# Designing a minibinder against a pyridoxamine 5'-phosphate oxidase domain

This site asks a binder to handle two kinds of chemistry at once. Tryptophan and tyrosine rings offer nonpolar surface to cover, but they sit among charged side chains and backbone groups that need new partners once water is pushed away. The target is a bacterial pyridoxamine 5'-phosphate oxidase N-terminal domain-containing protein, and the binder is a 91-residue minibinder.

Target sequence: MTLDPQVDHRLRTEQNLWLATVRPNGTPHLVAIWFVWVAEKIYLCTGGDSVKVRNLTQNPQVSLALEDGTRPIVIEGLARPIDHPPAAVVDEFQRKYAWNIAGDDTYTQVIEIEPKRIRA

Starting binder: SRAAVERLARQLEGLEIIVPADAESPDDVDVPHASALRRATGLTASEIDAAALELARRRAGSGFVRIPAPDLFEELLRRGREKRARTGESQ

Computed backbone of the complex, before any changes:
Amino acid sequence: MTLDPQVDHRLRTEQNLWLATVRPNGTPHLVAIWFVWVAEKIYLCTGGDSVKVRNLTQNPQVSLALEDGTRPIVIEGLARPIDHPPAAVVDEFQRKYAWNIAGDDTYTQVIEIEPKRIRA
Amino acid sequence: SRAAVERLARQLEGLEIIVPADAESPDDVDVPHASALRRATGLTASEIDAAALELARRRAGSGFVRIPAPDLFEELLRRGREKRARTGESQ
């Protein structure tokens, strides 16, 4: 299925998404975070000891939504921590946010999210 | 340096972060650019997270607060200057 070019454009340009993860007790956790869209995957960069990383490590099922509920984009996917992001991911964080994630010694955990379903 | 500070300020134009003003844990506070912000301000990562949370709480007492990144950077620069003043640097 070919991704709508407008959906692709919004994923490349919009700054924040809401990330839903599942706590060990089954309750939801929801935060906003910066993200990049590279090679049809979502990437996040955040703290390795954060609630969101602990949650997705135990249950990789995540839901994502862009901010504008009147023009919704919702992604359901599987998340995993990765140690070595592709160079294209580092480049995209630099392009989109002027942020060199390879040089950041505080937010050291990259999360790769493979979309299973995109609803727009 | 002043040039590095000015460059970072320009790079942040148009960017926004969303901060949970009612966060129970610092784990829920994400301030991207942490290394660059630490270098530019002299603040620790913990001090930066606390500043973001405090700024969010001033703007709204609870909930998620949208903060322009330049506004946060200005606040961090102010706190860096105050920290240096408390540690005995000249006025």
């Amino acid at each position: 299925m070919t991704l709508d070019p407008q959906v692709d454009h919004r994923l490349r340009t919009e700054q924040n998404l809401w990330l839903a993860t599942v706590r060990p007790n089954g309750t939801p956790h929801l935060v906003a975070i910066w993200f990049v869209w590279v090679a049809e995957k979502i990437y996040l960069c955040t703290g390795g000891d954060s609630v969101k990383v602990r949650n997705l490590t135990q249950n990789p099922q995540v839901s994502l939504a862009l901010e504008d509920g009147t023009r919704p984009i919702v992604i359901e996917g599987l998340a995993r921590p990765i140690d070595h992001p592709p160079a294209a991911v580092v480049d995209e964080f630099q392009r989109k946010y002027a942020w060199n994630i390879a040089g950041d010694d505080t937010y050291t955990q990259v999360i790769e999210i493979e979309p299973k379903r995109i609803r727009a | 340096s002043r040039a590095a500070v000015e460059r970072l300020a320009r790079q942040l134009e148009g960017l926004e972060i969303i901060v949970p003003a009612d966060a129970e844990s610092p784990d829920d506070v994400d301030v991207p650019h942490a290394s660059a912000l630490r270098r530019a301000t002299g603040l620790t990562a913990s001090e930066i997270d606390a500043a973001a949370l405090e700024l969010a709480r001033r703007r709204a007492g609870s909930g998620f607060v949208r903060i322009p990144a330049p506004d946060l950077f200005e606040e961090l620069l102010r706190r860096g200057r105050e920290k240096r003043a408390r540690t005995g640097e000249s006025q």

All the structures and binding effects here come from computed models of the complex, and none is measured. Each design is compared with its parent, the best binder up to that point. Replacements are always in the binder, and target residues are labelled as such.

## Methionine in place of Leu15, alanine in place of Ser35, aspartate in place of Phe64

In the starting binder, loop residue Leu15 rests against target Trp34 and Tyr97. Ser35, in the second helix, hydrogen-bonds to target Asp105, and Phe64, in the second strand, lies against target Trp18.

Together, the replacements are a large predicted loss for binding. The model cannot place this binder reliably, so there are no new contacts to read. Losing a hydroxyl or putting a charge beside a tryptophan could each hurt, but the effects cannot be separated. The starting binder remains the parent.

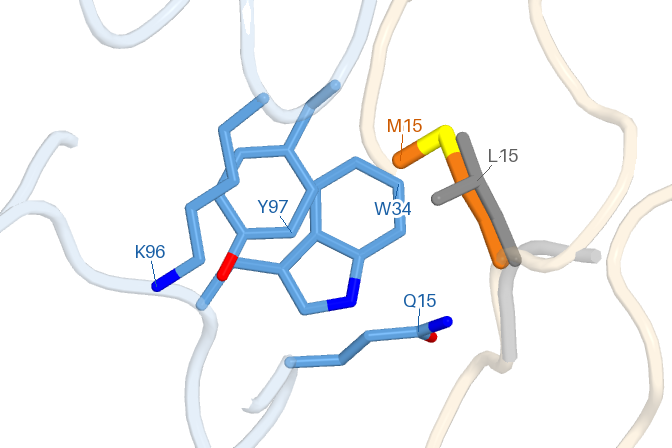
Methionine (orange) in place of Leu15 (gray), laid onto the parent's pose, with target Gln15, Trp34, Lys96 and Tyr97 in blue. Here and below, any dashes link polar atoms that lie close in one sampled model; the text goes by what most predictions agree on, which may be fewer bonds.

## Methionine in place of Pro32

Pro32 sits in the loop before the second helix, touching target Trp34 and Trp99. What methionine does, basically, is reduce predicted binding, so proline stays.

Methionine still reaches both rings, but binder Glu16 loses its backbone hydrogen bond to target Asn16. Proline restricts its own backbone, and it probably shapes this loop in a way that a flexible side chain cannot.

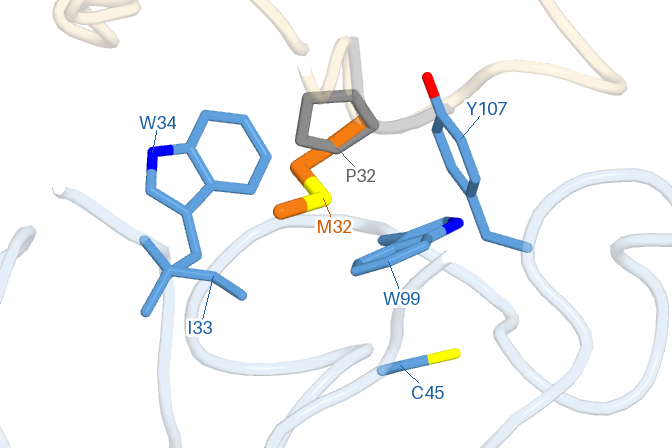
Methionine in place of Pro32, with target Trp34, Trp99 and Tyr107.

## Tyrosine in place of Phe64

This replacement adds a hydroxyl to the ring that contacts target Trp18. In the model, it leaves binding to the target about as it is. Tyrosine meets the same tryptophan, which suggests that the ring makes the contact and the hydroxyl adds little. The parent keeps Phe64.

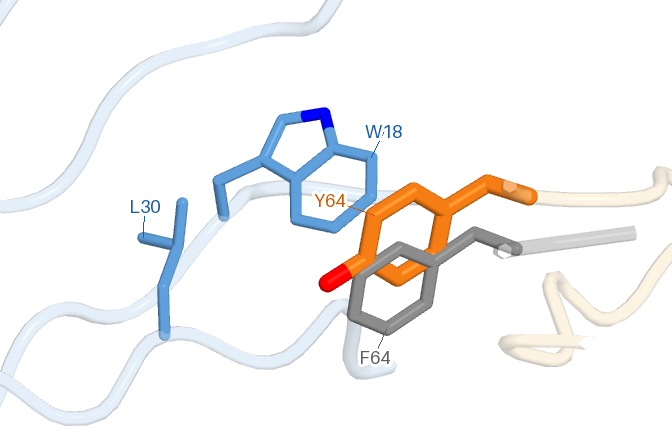
Tyrosine in place of Phe64, with target Trp18 and Leu30.

## Lysine in place of Pro26, glutamate in place of Asp28 and Asp30

All three positions share a loop. Pro26 has no consistent partner, and Asp28 hydrogen-bonds to target His29. Asp30 forms a salt bridge with target Lys52, hydrogen-bonds to target Thr46 and touches target Tyr107.

In this variant, the binder's predicted hold on the target is stronger. Glu30 keeps the aspartate's partners, packs against target Thr46 and adds a hydrogen bond to the backbone of target Gly47. Neither Lys26 nor Glu28 makes a lasting contact. The longer reach of Glu30 is a plausible explanation, although this design does not isolate it. All three replacements carry forward.

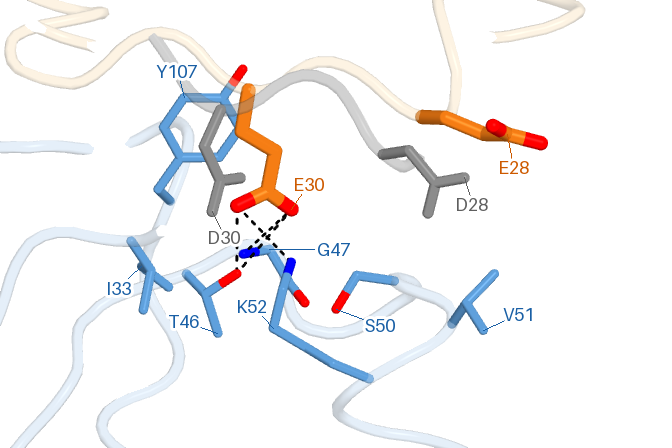
Glutamate in place of Asp30 and Asp28, with target Thr46, Gly47, Lys52 and Tyr107.

## Leucine in place of Glu16 and Glu30, tyrosine in place of Phe64

Glu16, in the first strand, hydrogen-bonds through its backbone to target Gln15, Asn16 and Trp34. Glu30 engages target Thr46, Gly47, Lys52 and Tyr107, while Phe64 touches target Trp18.

For binding, the prediction is strongly unfavorable, and the parent stands. No dependable arrangement of the complex emerges. Tyrosine was neutral alone, so suspicion falls on the leucines, particularly Leu30, which cannot form a salt bridge.

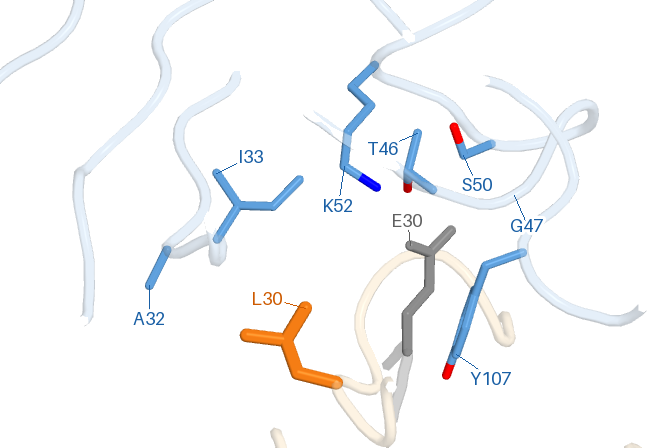
Leucine in place of Glu30, with target Thr46, Gly47, Lys52 and Tyr107.

## Leucine in place of Pro70

Pro70 lies in the fourth helix and has no regular contact with the target. Against the parent, leucine is predicted to make a better binder, and it carries forward.

Leu70 finds no target partner either, so direct contact does not explain the gain. Elsewhere, binder Ile18 reaches target Glu67, and the Ser35 backbone bonds to target Asp104. Glu30 gains packing against target Ile33 but gives up its bond to target Gly47. Removing a proline may let the helix settle and shift the interface indirectly.

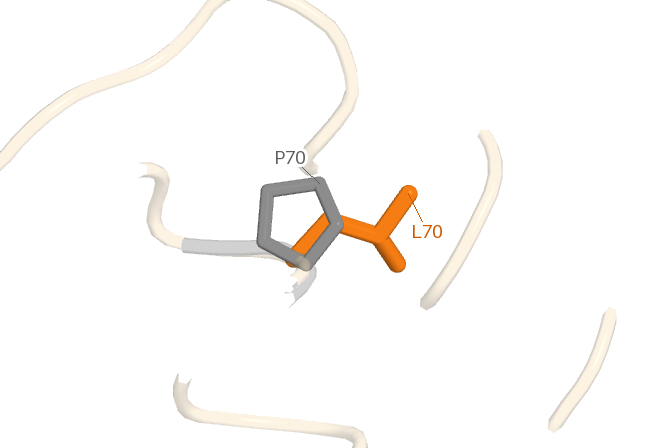
Leucine in place of Pro70, with no target residue close enough to draw.

## Tyrosine in place of Pro32, threonine in place of Ser35, valine in place of Phe64

Pro32 lies against target Trp34 and Trp99, and Phe64 against target Trp18. Ser35 now hydrogen-bonds along target Asp104, Asp105 and Thr106.

The combination is a large loss for modelled binding and is dropped. Tyr32 keeps both tryptophans, touches target Tyr107 and bonds to the backbone of target Trp34, while Val64 still meets target Trp18. Thr35, however, bonds only to target Asp105. The thinner polar network or the missing proline may outweigh what tyrosine adds.

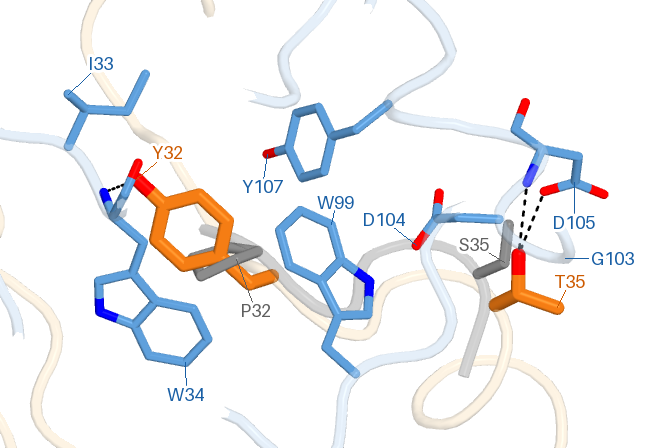
Threonine in place of Ser35 and tyrosine in place of Pro32, with target Trp34, Trp99, Asp104 and Asp105.

## Asparagine in place of Glu16, alanine in place of Glu30, glutamine in place of Ser35

These positions serve separate polar patches on the target. The Glu16 backbone meets target Gln15, Asn16 and Trp34, Glu30 meets target Thr46 and Lys52, and Ser35 meets target Asp104 through Thr106.

What this set does is sharply reduce predicted binding, so it is not kept. Asn16 loses the bond to target Asn16, Ala30 only grazes target Tyr107, and Gln35 merely brushes the loop around target Asp104. New contacts, such as binder Asp49 with target Tyr107, apparently cannot make up for disturbing all three patches.

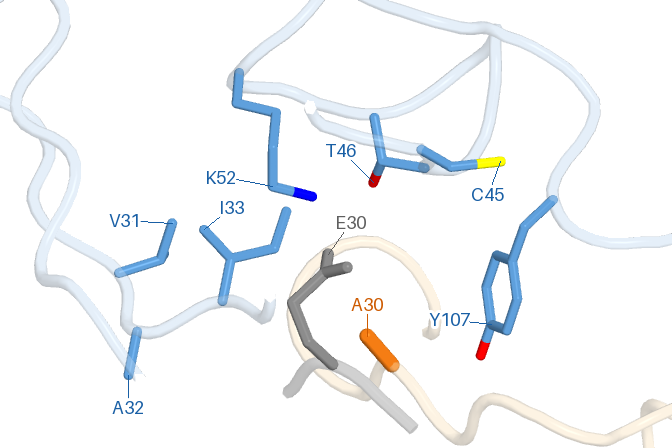
Alanine in place of Glu30, with target Ile33, Thr46, Lys52 and Tyr107.

## Leucine in place of His33

Loop residue His33 nestles against target Trp34 and Trp99 and hydrogen-bonds to the backbone of target Tyr97 and Ala98. Leucine here weakens computed binding to the target, and histidine stays.

Both tryptophan contacts survive, but the hydrogen bonds go, as does the Ser35 backbone bond to target Asp104. The position seems to suit a side chain that can both pack and hydrogen-bond.

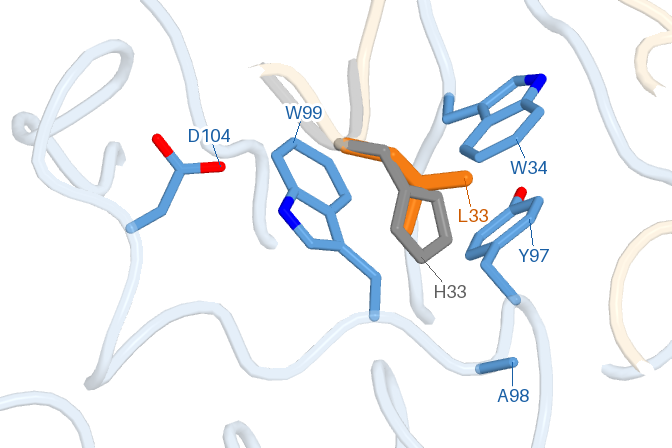
Leucine in place of His33, with target Trp34, Tyr97, Ala98 and Trp99.

## Asparagine in place of Asp27, tryptophan in place of Glu28, valine in place of Ala34

In the loop, Asp27 touches target Val51, and Glu28 skims target Val31. Ala34, in the second helix, fits against target Thr106 and Tyr107, with its backbone bonded to target Asp104.

In this variant, the binder's expected hold is much weaker, and the parent stands. Asn27 keeps its contact, and Trp28 hardly engages despite its size. Val34 still packs, but the backbone bonds from positions 34 and 35 to target Asp104 disappear. Branched valine may crowd the helix away, though the other replacements could share the blame.

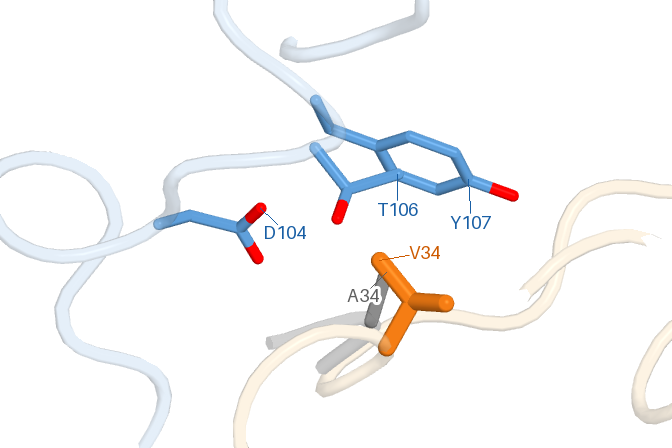
Valine in place of Ala34, with target Asp104, Thr106 and Tyr107.

## Methionine in place of Glu30

Glu30 lies along target Ile33 and Tyr107 while bonding to target Thr46 and Lys52. Methionine has a similar length and no charge. The computed effect on binding is strongly unfavorable, so glutamate stays.

Met30 packs against target Ile33, Thr46 and Tyr107 but makes neither the hydrogen bond nor the salt bridge. Binder Asp27 gains contacts, while Ile18 loses target Trp18 and Glu67. Filling this space is apparently not enough without the carboxylate.

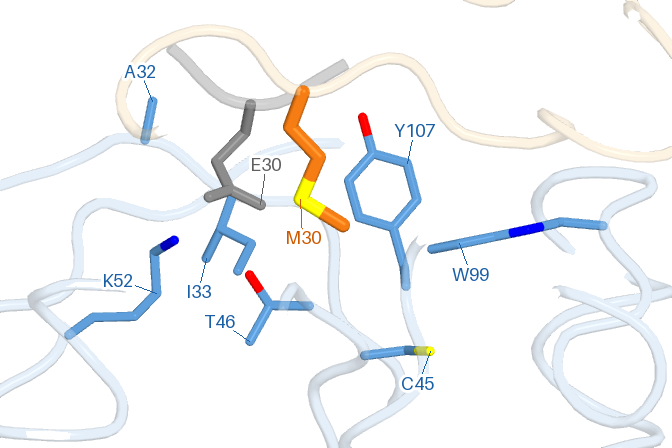
Methionine in place of Glu30, with target Ile33, Thr46, Lys52 and Tyr107.

## Serine in place of Arg38

From the second helix, Arg38 forms a salt bridge with target Asp105 and a hydrogen bond with target Thr106. Against the parent, serine is predicted to leave a far poorer binder, and it is discarded.

Ser38 holds no target residue, and other contacts slip, including the Ala34 backbone bond to target Asp104. Arginine's length and positive charge probably help fasten the helix to this acidic loop.

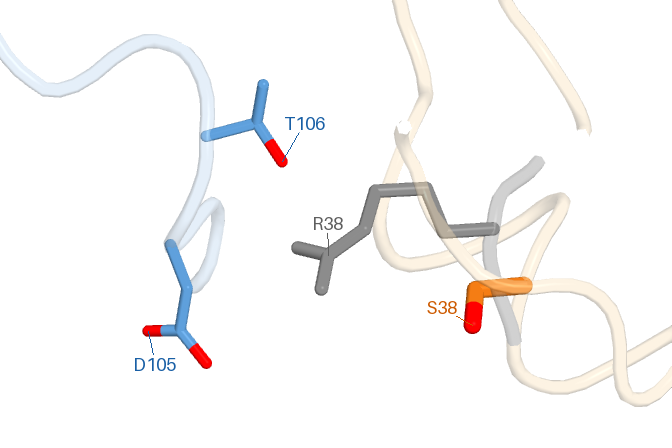
Serine in place of Arg38, with target Asp105 and Thr106.

## Leucine in place of Ala69

Ala69 sits beside Leu70 in the fourth helix, without a consistent target contact. Leucine here is a predicted gain for binding, and this design becomes the parent.

The longer side chain reaches target Trp34, which binder Leu15, Ile17, Pro32 and His33 already touch. It likely buries more of that ring, and no existing contact is lost in exchange.

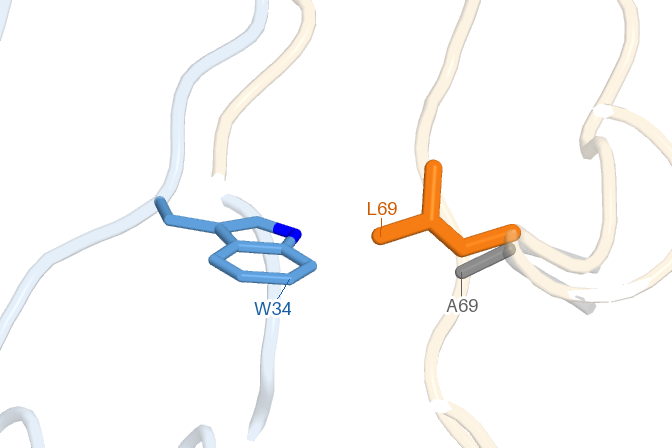
Leucine in place of Ala69, with target Trp34.

## Asparagine in place of Ser35

In this parent, Ser35 hydrogen-bonds to target Asp105 and, through its backbone, to target Asp104. What asparagine does, in the model, is reduce binding, so serine stays.

Asn35 still touches target Asp104 but now bonds to the backbone of target Gly103 instead, and binder Arg38 stops packing against target Thr106. A small, unbranched side chain with a hydroxyl seems to fit best, consistent with the contacts that threonine and glutamine lose.

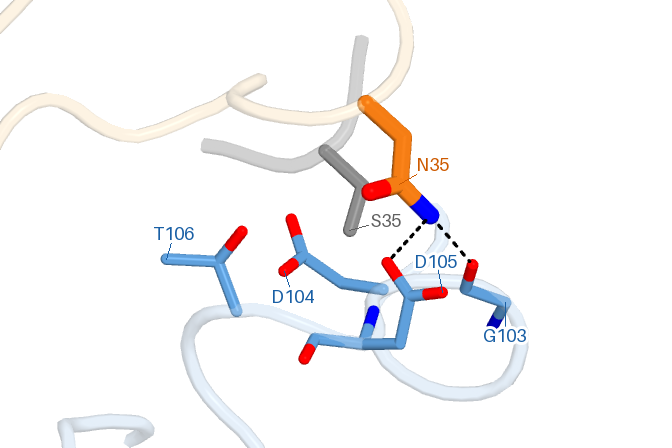
Asparagine in place of Ser35, with target Gly103, Asp104, Asp105 and Thr106.

## Lysine in place of Glu30

This replacement reverses the charge of the residue that pairs with target Lys52, bonds to target Thr46 and touches target Ile33. In the lysine variant, the predicted hold on the target is much weaker, and glutamate stays.

Lys30 touches only target Tyr107, probably because target Lys52 repels it. Binder Gly14, Glu16 and Ile17 also lose contacts. Taken with methionine, this points to a need for negative charge here.

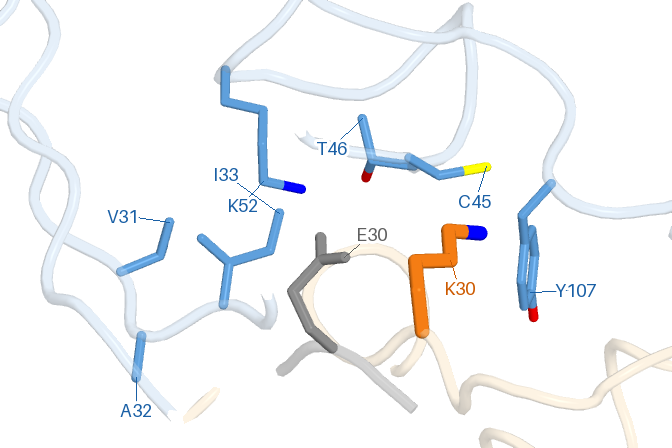
Lysine in place of Glu30, with target Ile33, Thr46, Lys52 and Tyr107.

## Tyrosine in place of Ala34

Ala34 tucks against target Thr106 and Tyr107 while its backbone bonds to target Asp104. For binding, tyrosine is predicted to be unfavorable, and it is not kept.

The ring retains both packing partners, but positions 34 and 35 lose their backbone bonds to target Asp104, just as in the valine design. Extra bulk likely stops the helix from approaching closely enough.

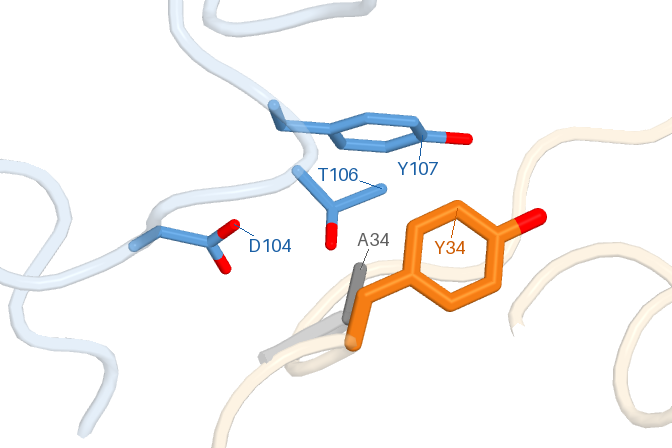
Tyrosine in place of Ala34, with target Asp104, Thr106 and Tyr107.

## Leucine in place of Gln11

Gln11, in the first helix, leans on target Ala98. Leucine here leaves predicted binding essentially as it is. It touches the same alanine, so this contact appears not to depend on the amide. The parent keeps glutamine.

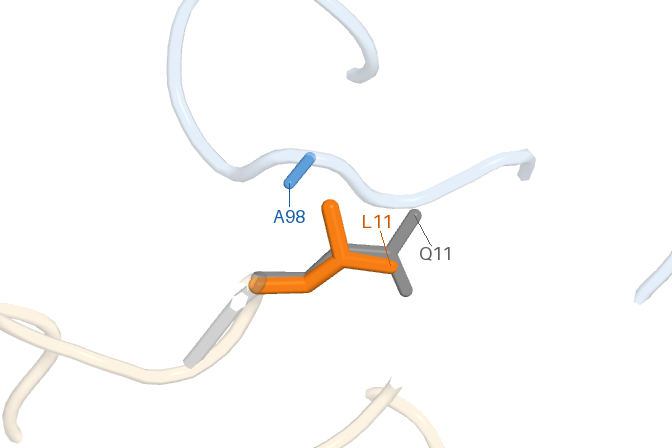
Leucine in place of Gln11, with target Ala98.

## Tryptophan in place of Leu15

Leu15 contacts target Trp34 and Tyr97 just ahead of the binder's first strand. Against the parent, tryptophan is predicted to give a far poorer binder, so leucine stays.

The large ring keeps those partners and adds target Gln15 and Lys96. However, the backbone bonds from Gly14 to target Gln15 and from Glu16 to target Asn16 vanish, and Ile17 comes off target Trp34. Tryptophan seems to make room for itself by lifting the neighboring strand.

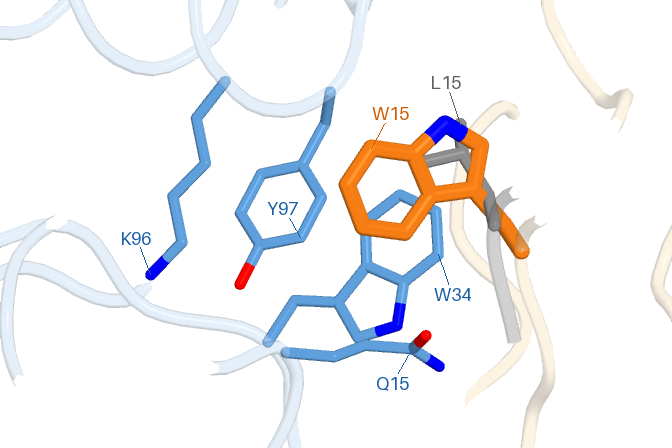
Tryptophan in place of Leu15, with target Gln15, Trp34, Lys96 and Tyr97.

## The resulting binder and what this target wants

The best design carries lysine in place of Pro26, glutamate in place of Asp28 and Asp30, and leucine in place of Ala69 and Pro70. It is predicted to bind far better than the starting binder, and its interface is modelled with confidence.

Final binder: SRAAVERLARQLEGLEIIVPADAESKDEVEVPHASALRRATGLTASEIDAAALELARRRAGSGFVRIPLLDLFEELLRRGREKRARTGESQ

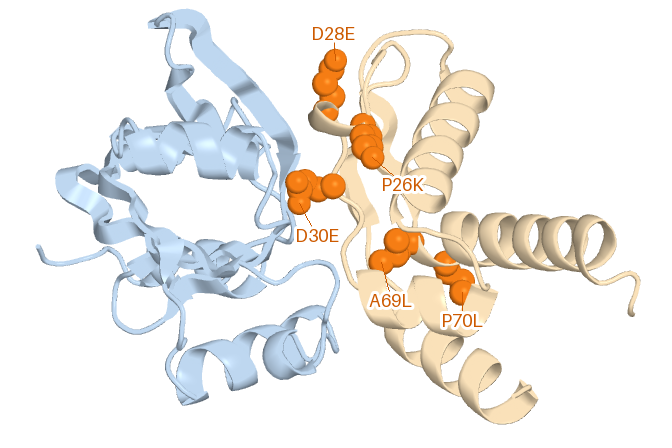
The whole final complex, with the target in pale blue, the binder in pale orange and the side chains that differ from the start as orange spheres.

The predictions favor a binder that surrounds target Trp34 with moderately sized side chains: Leu15, Ile17 and Leu69 for nonpolar packing, a rigid Pro32, and a His33 that also hydrogen-bonds. Beside this cluster, Gly14 and Glu16 supply backbone hydrogen bonds. Leucine is preferred to proline at position 70, apparently for indirect reasons.

They also favor matched charges, with Glu30 facing target Lys52 and Thr46, and Arg38 facing target Asp105. Small residues at positions 34 and 35, alanine and serine, appear to let the second helix bond closely to target Asp104. There is some freedom elsewhere, since position 11 accepts leucine and position 64 accepts tyrosine.

The models argue against removing or reversing the charge at position 30, trading Arg38 for a short neutral residue, stripping the polarity from position 33, or adding bulk at positions 15, 32, 34 and 35. When you enlarge a side chain here, check that the backbone hydrogen bonds around it survive.